The helical face of the addiction module toxin RelE, from Pseudomonadota, posed a mixed chemical problem. An antibody Fv had to cover exposed leucine, valine, tryptophan and proline side chains while accommodating the charged and polar groups among them.

Target sequence: MSPEAAGYAVSVTIRWSEYALRERVILWNQLSNTSPSAALNLNVSVERALRHLRCFPAMGRPHRAGNTRVLVPHKRYKLIYRLKENAVTILSLHNVSRPWPPRDYPFHD

Starting Fv: VH: QVQLVQSGAEVKKPGASVKVSCKAFGYSFLYDYIHWVRQAPGQGLEWVGWIIIIFGNTNYAQKFQGRVTMTRDTSISTAYMELSRLRSDDTAVYYCARRRIFSIDMDIWGQGTMVTVSS VL: DIQMTQSPSSVSASVGDRVTIACRASESIVLFFNWYQQRPGKAPQLLIYAASSLQSGVPSRFSGSGSGTDFTLTINSLQPEDFATYYCQQLSAFSHTFGGGTKLEIK

Predicted starting complex, target first:
Amino acid sequence: MSPEAAGYAVSVTIRWSEYALRERVILWNQLSNTSPSAALNLNVSVERALRHLRCFPAMGRPHRAGNTRVLVPHKRYKLIYRLKENAVTILSLHNVSRPWPPRDYPFHD
Amino acid sequence: QVQLVQSGAEVKKPGASVKVSCKAFGYSFLYDYIHWVRQAPGQGLEWVGWIIIIFGNTNYAQKFQGRVTMTRDTSISTAYMELSRLRSDDTAVYYCARRRIFSIDMDIWGQGTMVTVSS
Amino acid sequence: DIQMTQSPSSVSASVGDRVTIACRASESIVLFFNWYQQRPGKAPQLLIYAASSLQSGVPSRFSGSGSGTDFTLTINSLQPEDFATYYCQQLSAFSHTFGGGTKLEIK
């Protein structure tokens, strides 16, 4: 059993920005109505990625600007996150088919 | 231990309002939907609505639109349901139940709050 | 709203019997379908989620099956504690409904 499965923190805090969490909720609702199995599978992929980030917070590739990094847990979506000290903030769960950044993206480099 | 604990029984007259509380223990409340479900004596379960705790957004069954308000106070891990303009047919046990935002199961239920509306 | 019709409304059975409870939806449902048990005077408890997945701590004598509009809950070898009311439920982003319930009584 890994330390994460036993409930021990590996000194890294993962938080969702309000923007990213809203993106995730909207996507969950949309997929749940059109393809419930896709909704469940995406959630499994995202949660798996978060478990890895707790252990390896710098594992994402550097993203275009600043302290942001990208992780690709799913063929259609990527996690854009910022690593600062021992805290990971999820900035976006972004649809790879759409231009970066989204029109309403609130974070600046 | 993860649990939801509800406020005590209420007796109300027709036309009054009631506010039922649902307090979460043993886990982070923020990433839940809290559903409200009622059960009139001898009857089945009836969905009233839900609230997404982190955003405060609500969705009410059409039957209750205009009479129900769901709120929360994240600082004390508590959700509320207020039902106004009470009628005798609002007499029921009111349950809160949690559903994690990215799941489909309502896995933890409160003990229920009896609301009696009588003249 | 999706209407959920349970049948039978009640059933009498003996300890050790096999019981099947049906739930029919007015529209097709994929995965977002649950079963609950409610003992007298108690809150409902989740038994089955996603049509066929057994909730943790629920005895293996319970099973769920079905897809589309037709779903069943099966209880093999009834025990005394299984005499309760059972509810089906559909969950969607916009609509949540319970079936009318099936009361399982001792014969």

All structures and binding effects here were computed, and none was measured. Numbering is sequential along each chain; binder residues are marked VH or VL, and unmarked residues belong to RelE. The parent sequence means the best design at the time.

## VH Phe102Gln

VH Phe102, in CDR-H3, lay against Leu21, Arg24, Val25 and Trp28 and made a backbone hydrogen bond with Asn43. When Phe102Gln was modeled, the complex was destabilized. No reliable pose emerged, but a flexible amide probably could not replace the ring on this largely nonpolar patch.

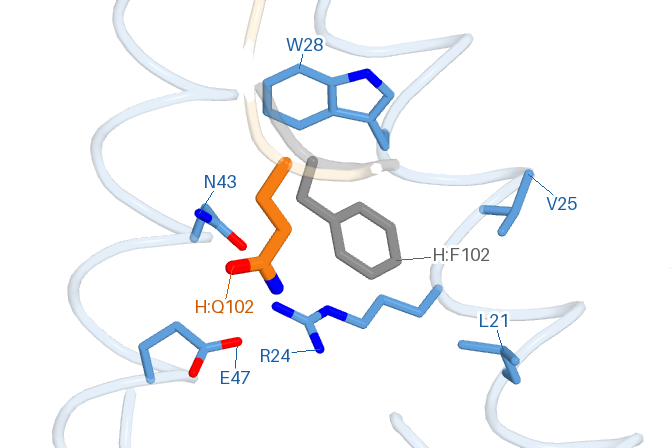
VH Phe102Gln overlaid on the parent pose near Leu21, Val25 and Trp28, with the old side chain gray, the new orange and target residues blue. Only one of the repeated predictions is pictured each time, with dashes for its possible hydrogen bonds; only those that persist from model to model count as bonds in the text.

## VH Phe102Asp

Phe102Asp exchanged the same VH ring for a short carboxylate. When it was introduced into the parent sequence, predicted binding declined. The pose was uncertain; lost packing and the cost of burying a charge were plausible causes.

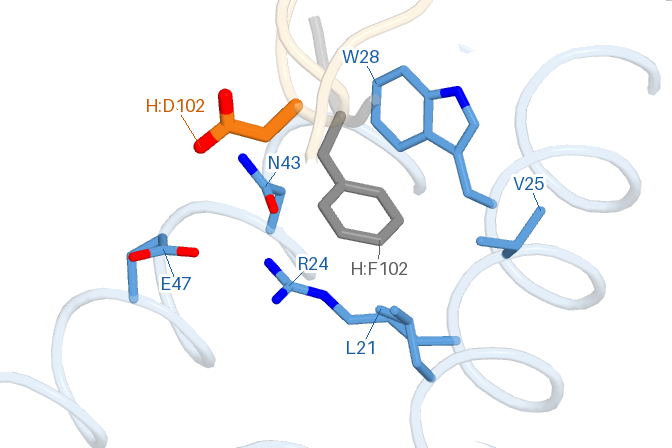
VH Phe102Asp overlaid on the parent pose near Leu21, Arg24 and Trp28.

## VH Ile52Tyr + Phe55Asp

In CDR-H2, VH Ile52 grazed Val25, while VH Phe55 covered Glu18, Leu21 and Arg22. Compared with the parent sequence, the binder carrying Ile52Tyr + Phe55Asp showed a loss of predicted affinity. It could not be placed reliably, and the effects of added bulk and added charge could not be separated.

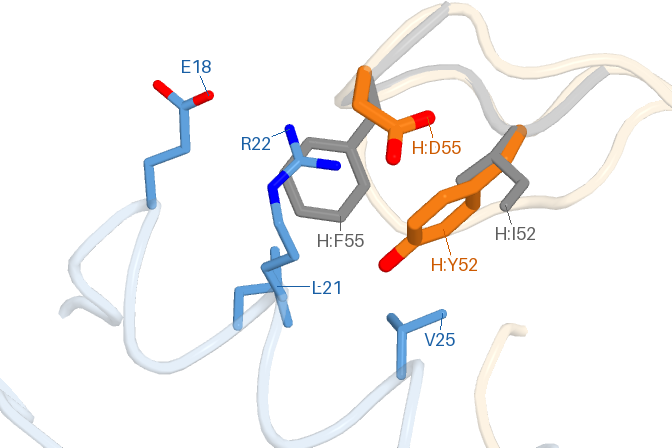
VH Ile52Tyr + Phe55Asp overlaid on the parent pose near Glu18, Leu21, Arg22 and Val25.

## VH Phe102Trp

Phe102Trp enlarged the VH ring that rested on Leu21, Arg24, Val25 and Trp28. This variant was expected to bind more weakly than the parent sequence. Its geometry remained unsettled, but aromatic character alone seemed insufficient, perhaps because the indole fitted poorly.

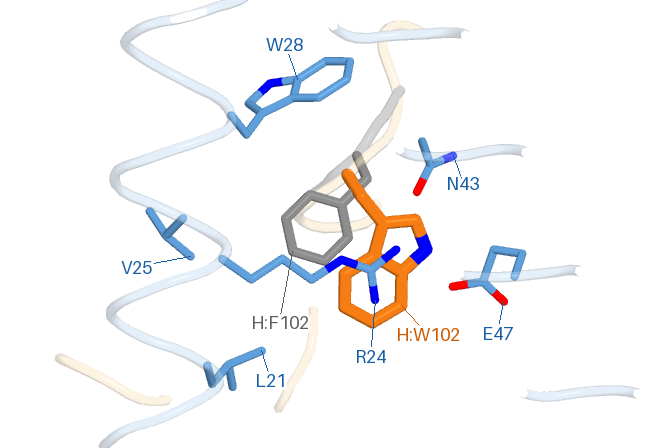
VH Phe102Trp beside Leu21, Arg24, Val25 and Trp28.

## VH Asn57Glu

VH Asn57, in CDR-H2, only brushed Arg22. When Asn57Glu was modeled, the stability of the complex was essentially unaffected, and the swap was not kept. The glutamate formed a salt bridge with Arg22, VH Ile52 settled against Val25, and VL Ala93 gained a backbone hydrogen bond with Asn33. Desolvation and loss of the bond between VH Phe102 and Asn43 may have offset these gains.

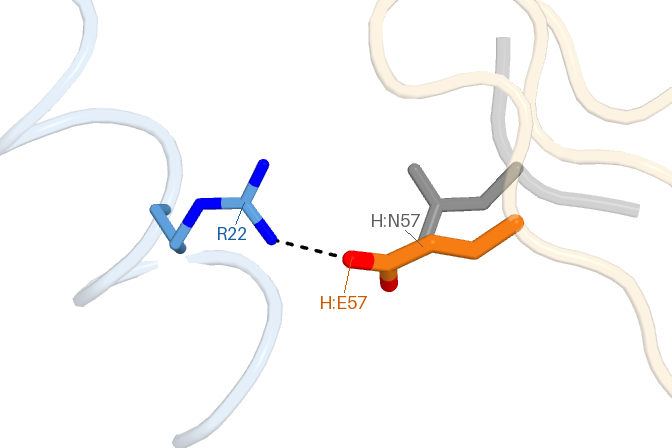
VH Asn57Glu beside Arg22.

## VH Ile101Leu + Phe102His

VH Ile101 skimmed Val25, next to the patch held by VH Phe102. With Ile101Leu + Phe102His introduced, computed binding declined. No dependable pose was obtained. The smaller, more polar histidine was the likelier cause, given the earlier swaps there, although it was not tested alone.

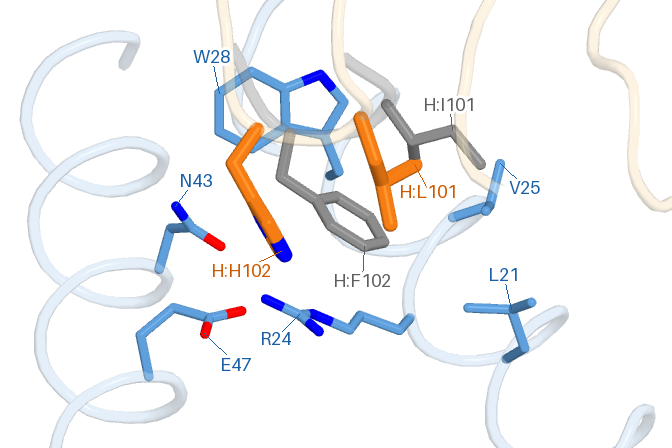
VH Ile101Leu + Phe102His overlaid on the parent pose near Leu21, Val25 and Trp28.

## VL Val30Ser

VL Val30, in CDR-L1, rested on Pro36. The binder carrying Val30Ser showed a gain in predicted affinity and became the parent sequence. Serine contacted both Pro36 and Ser37, while VL Leu31 let go of them. A small polar side chain probably suited the surroundings of Ser37 better than a branched hydrocarbon.

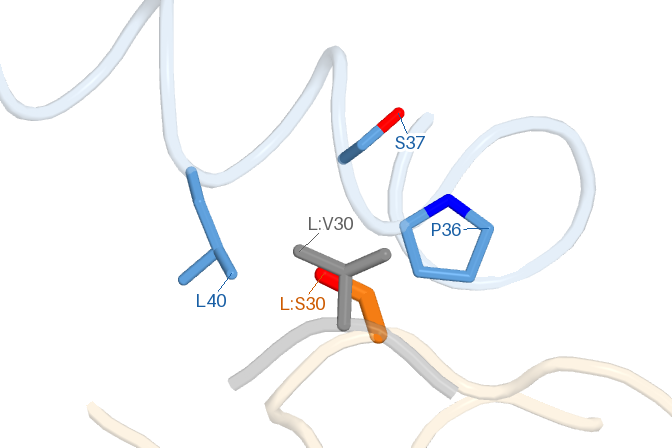
VL Val30Ser near Pro36, Ser37 and Leu40, with the old binder overlaid on the new pose.

## VL Phe94Tyr

VL Phe94, in CDR-L3, now made only glancing contact with Asn33. The Phe94Tyr variant was expected to bind far more strongly than the parent sequence and was carried forward. Tyrosine made a backbone hydrogen bond with Asn33. The added hydroxyl may have suited this polar region and helped seat the loop.

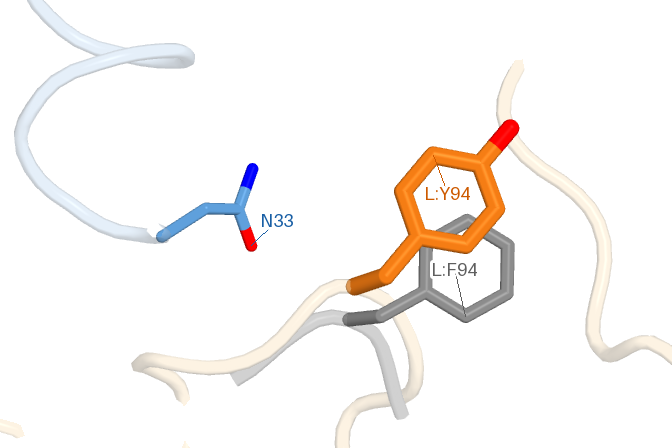
VL Phe94Tyr beside Asn33.

## VL Leu31Lys + Ser92Arg

VL Leu31 leaned on Leu40, and VL Ser92 hydrogen-bonded to the backbones of Ser32 and Asn33. When Leu31Lys + Ser92Arg was modeled, the complex was destabilized. Lysine found no lasting partner. Arginine lay against Asn33 and Pro36 and bonded to the Asn33 backbone, but the Ser32 bond disappeared, as did the bond between VL Tyr94 and Asn33. Either long cation could have disturbed the fit.

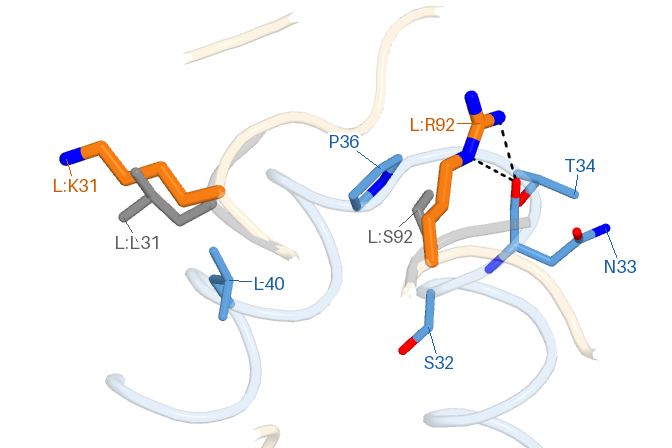
VL Leu31Lys + Ser92Arg near Ser32, Asn33, Pro36 and Leu40.

## VH Asp105Tyr

VH Asp105, in CDR-H3, had no persistent contact with RelE. When Asp105Tyr was introduced, predicted binding declined sharply. Tyrosine did not engage the target either. Elsewhere, packing was gained at Leu21 and Trp28 but lost at Asn29, Ala39 and Leu40. Direct contacts did not explain the drop; the aspartate may have supported the loop's shape.

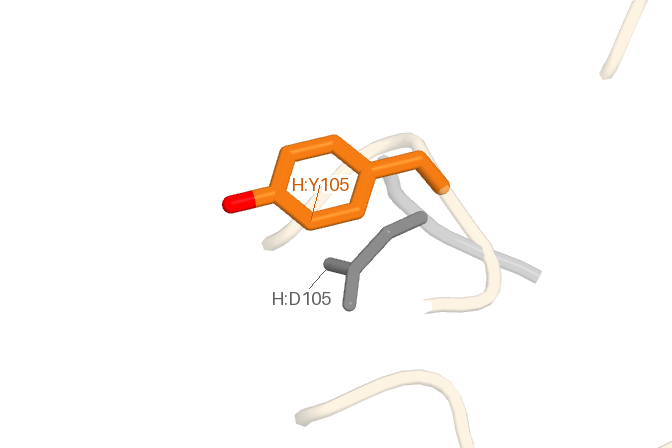
VH Asp105Tyr, with no target residue close enough to draw.

## VH Phe55Asp

VH Phe55 now spanned Glu18, Leu21, Arg22 and Val25. Compared with the parent sequence, the binder carrying Phe55Asp alone showed a large loss of predicted affinity. No trustworthy pose resulted. Aspartate presumably gave up broad nonpolar coverage and brought a like charge near Glu18.

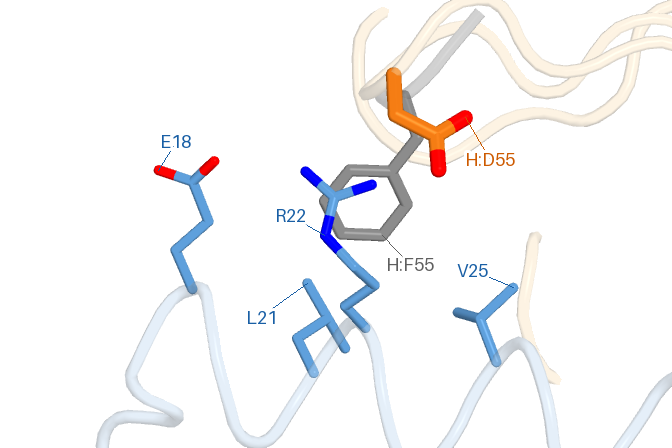
VH Phe55Asp overlaid on the parent pose near Glu18, Leu21, Arg22 and Val25.

## VH Phe29Leu

VH Phe29, in CDR-H1, made no sustained target contact. The Phe29Leu variant was expected to bind on par with the parent sequence and was not retained. Leucine also stayed off the interface, apparently an adequate hydrophobic substitute.

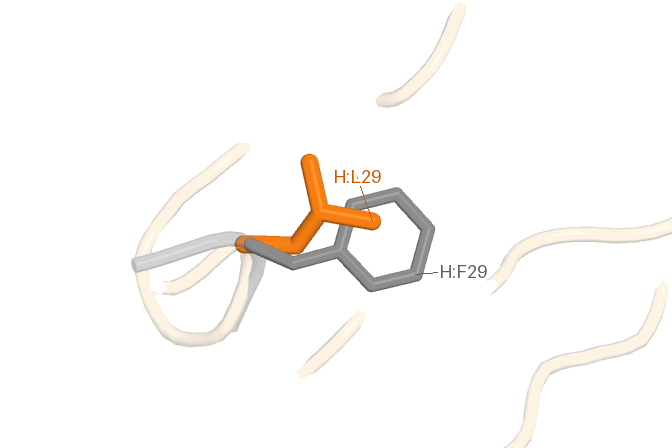
VH Phe29Leu, with no target residue within drawing range.

## VH Asn57Ile + Ile101Leu

VH Asn57 lightly touched Arg22, and VH Ile101 just reached Leu21 and Val25. When Asn57Ile + Ile101Leu was modeled, the complex was stabilized, and both swaps entered the parent sequence. VH Ile57 remained marginal, whereas VH Leu101 packed against Leu21 and Val25. Leucine's different branching may have improved the fit, but neither swap was isolated.

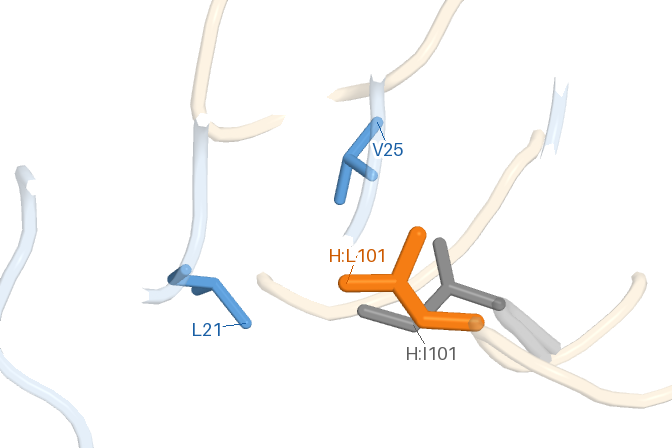
VH Ile101Leu beside Leu21 and Val25.

## VL Ser30Arg

VL Ser30 sat against Pro36 and Ser37, by now hydrogen-bonding to the latter. With Ser30Arg introduced, computed binding declined steeply. Arginine kept a bond to Ser37 but lost the packing, and contacts elsewhere with Leu21, Asn29 and Ala39 lapsed. It was probably too long for this close approach.

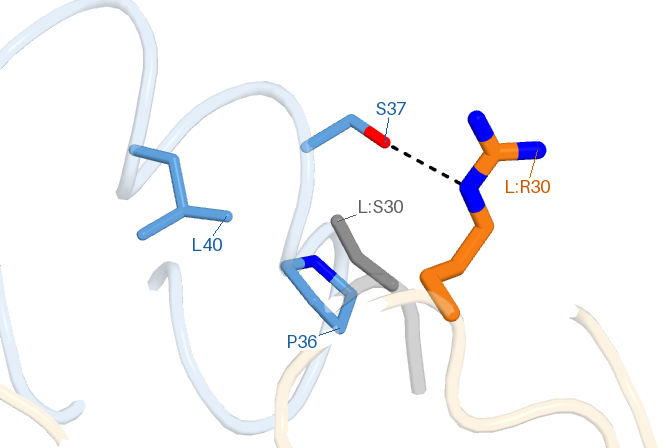
VL Ser30Arg near Pro36, Ser37 and Leu40.

## VL Ser92Asn + Tyr94Phe

VL Ser92 bonded to the Ser32 and Asn33 backbones, while VL Tyr94 contacted Asn29 and Asn33 and made a backbone hydrogen bond with the latter. The binder carrying Ser92Asn + Tyr94Phe showed a loss of predicted affinity. Phenylalanine preserved the packing, but asparagine only skimmed the target. Both positions lost their hydrogen bonds, a likely cause that could not be assigned to either swap alone.

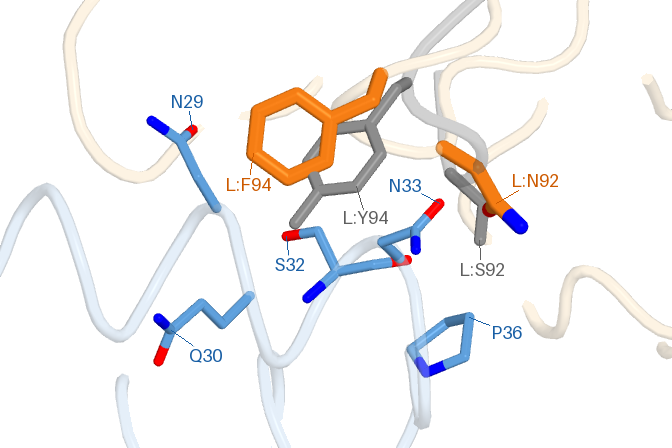
VL Ser92Asn + Tyr94Phe near Asn29, Ser32, Asn33 and Pro36.

## The design and the site

The best design combined VH Asn57Ile + Ile101Leu with VL Val30Ser + Phe94Tyr. It had a confidently modeled interface and was predicted to bind far better than the start.

Final Fv: VH: QVQLVQSGAEVKKPGASVKVSCKAFGYSFLYDYIHWVRQAPGQGLEWVGWIIIIFGITNYAQKFQGRVTMTRDTSISTAYMELSRLRSDDTAVYYCARRRLFSIDMDIWGQGTMVTVSS VL: DIQMTQSPSSVSASVGDRVTIACRASESISLFFNWYQQRPGKAPQLLIYAASSLQSGVPSRFSGSGSGTDFTLTINSLQPEDFATYYCQQLSAYSHTFGGGTKLEIK

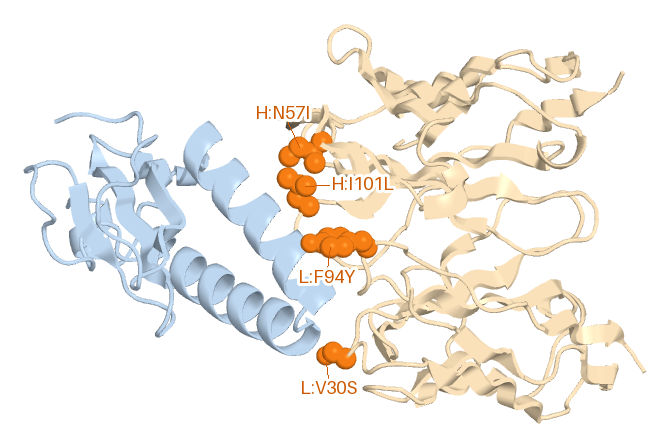
The final complex, with RelE pale blue, the binder pale orange and side chains differing from the start as orange spheres.

The predictions favored hydrophobic VH side chains over Leu21, Val25 and Trp28: phenylalanine at VH 55 and 102, and leucine at VH 101, whose gain came paired with isoleucine at VH 57. Along Ser32 to Ser37, they favored compact serines at VL 30 and 92 and tyrosine at VL 94. VL Leu31 and VL Phe32 covered Leu40, while VH Tyr33 and VH Trp50 met Asn29, though none of these four was varied alone.

They disfavored polar or larger replacements for VH Phe102, aspartate at VH 55, arginine at VL 30, and paired cations at VL 31 and 92. They also favored keeping VH Asp105 despite its lack of target contact, and gave no net reward for a salt bridge to Arg22.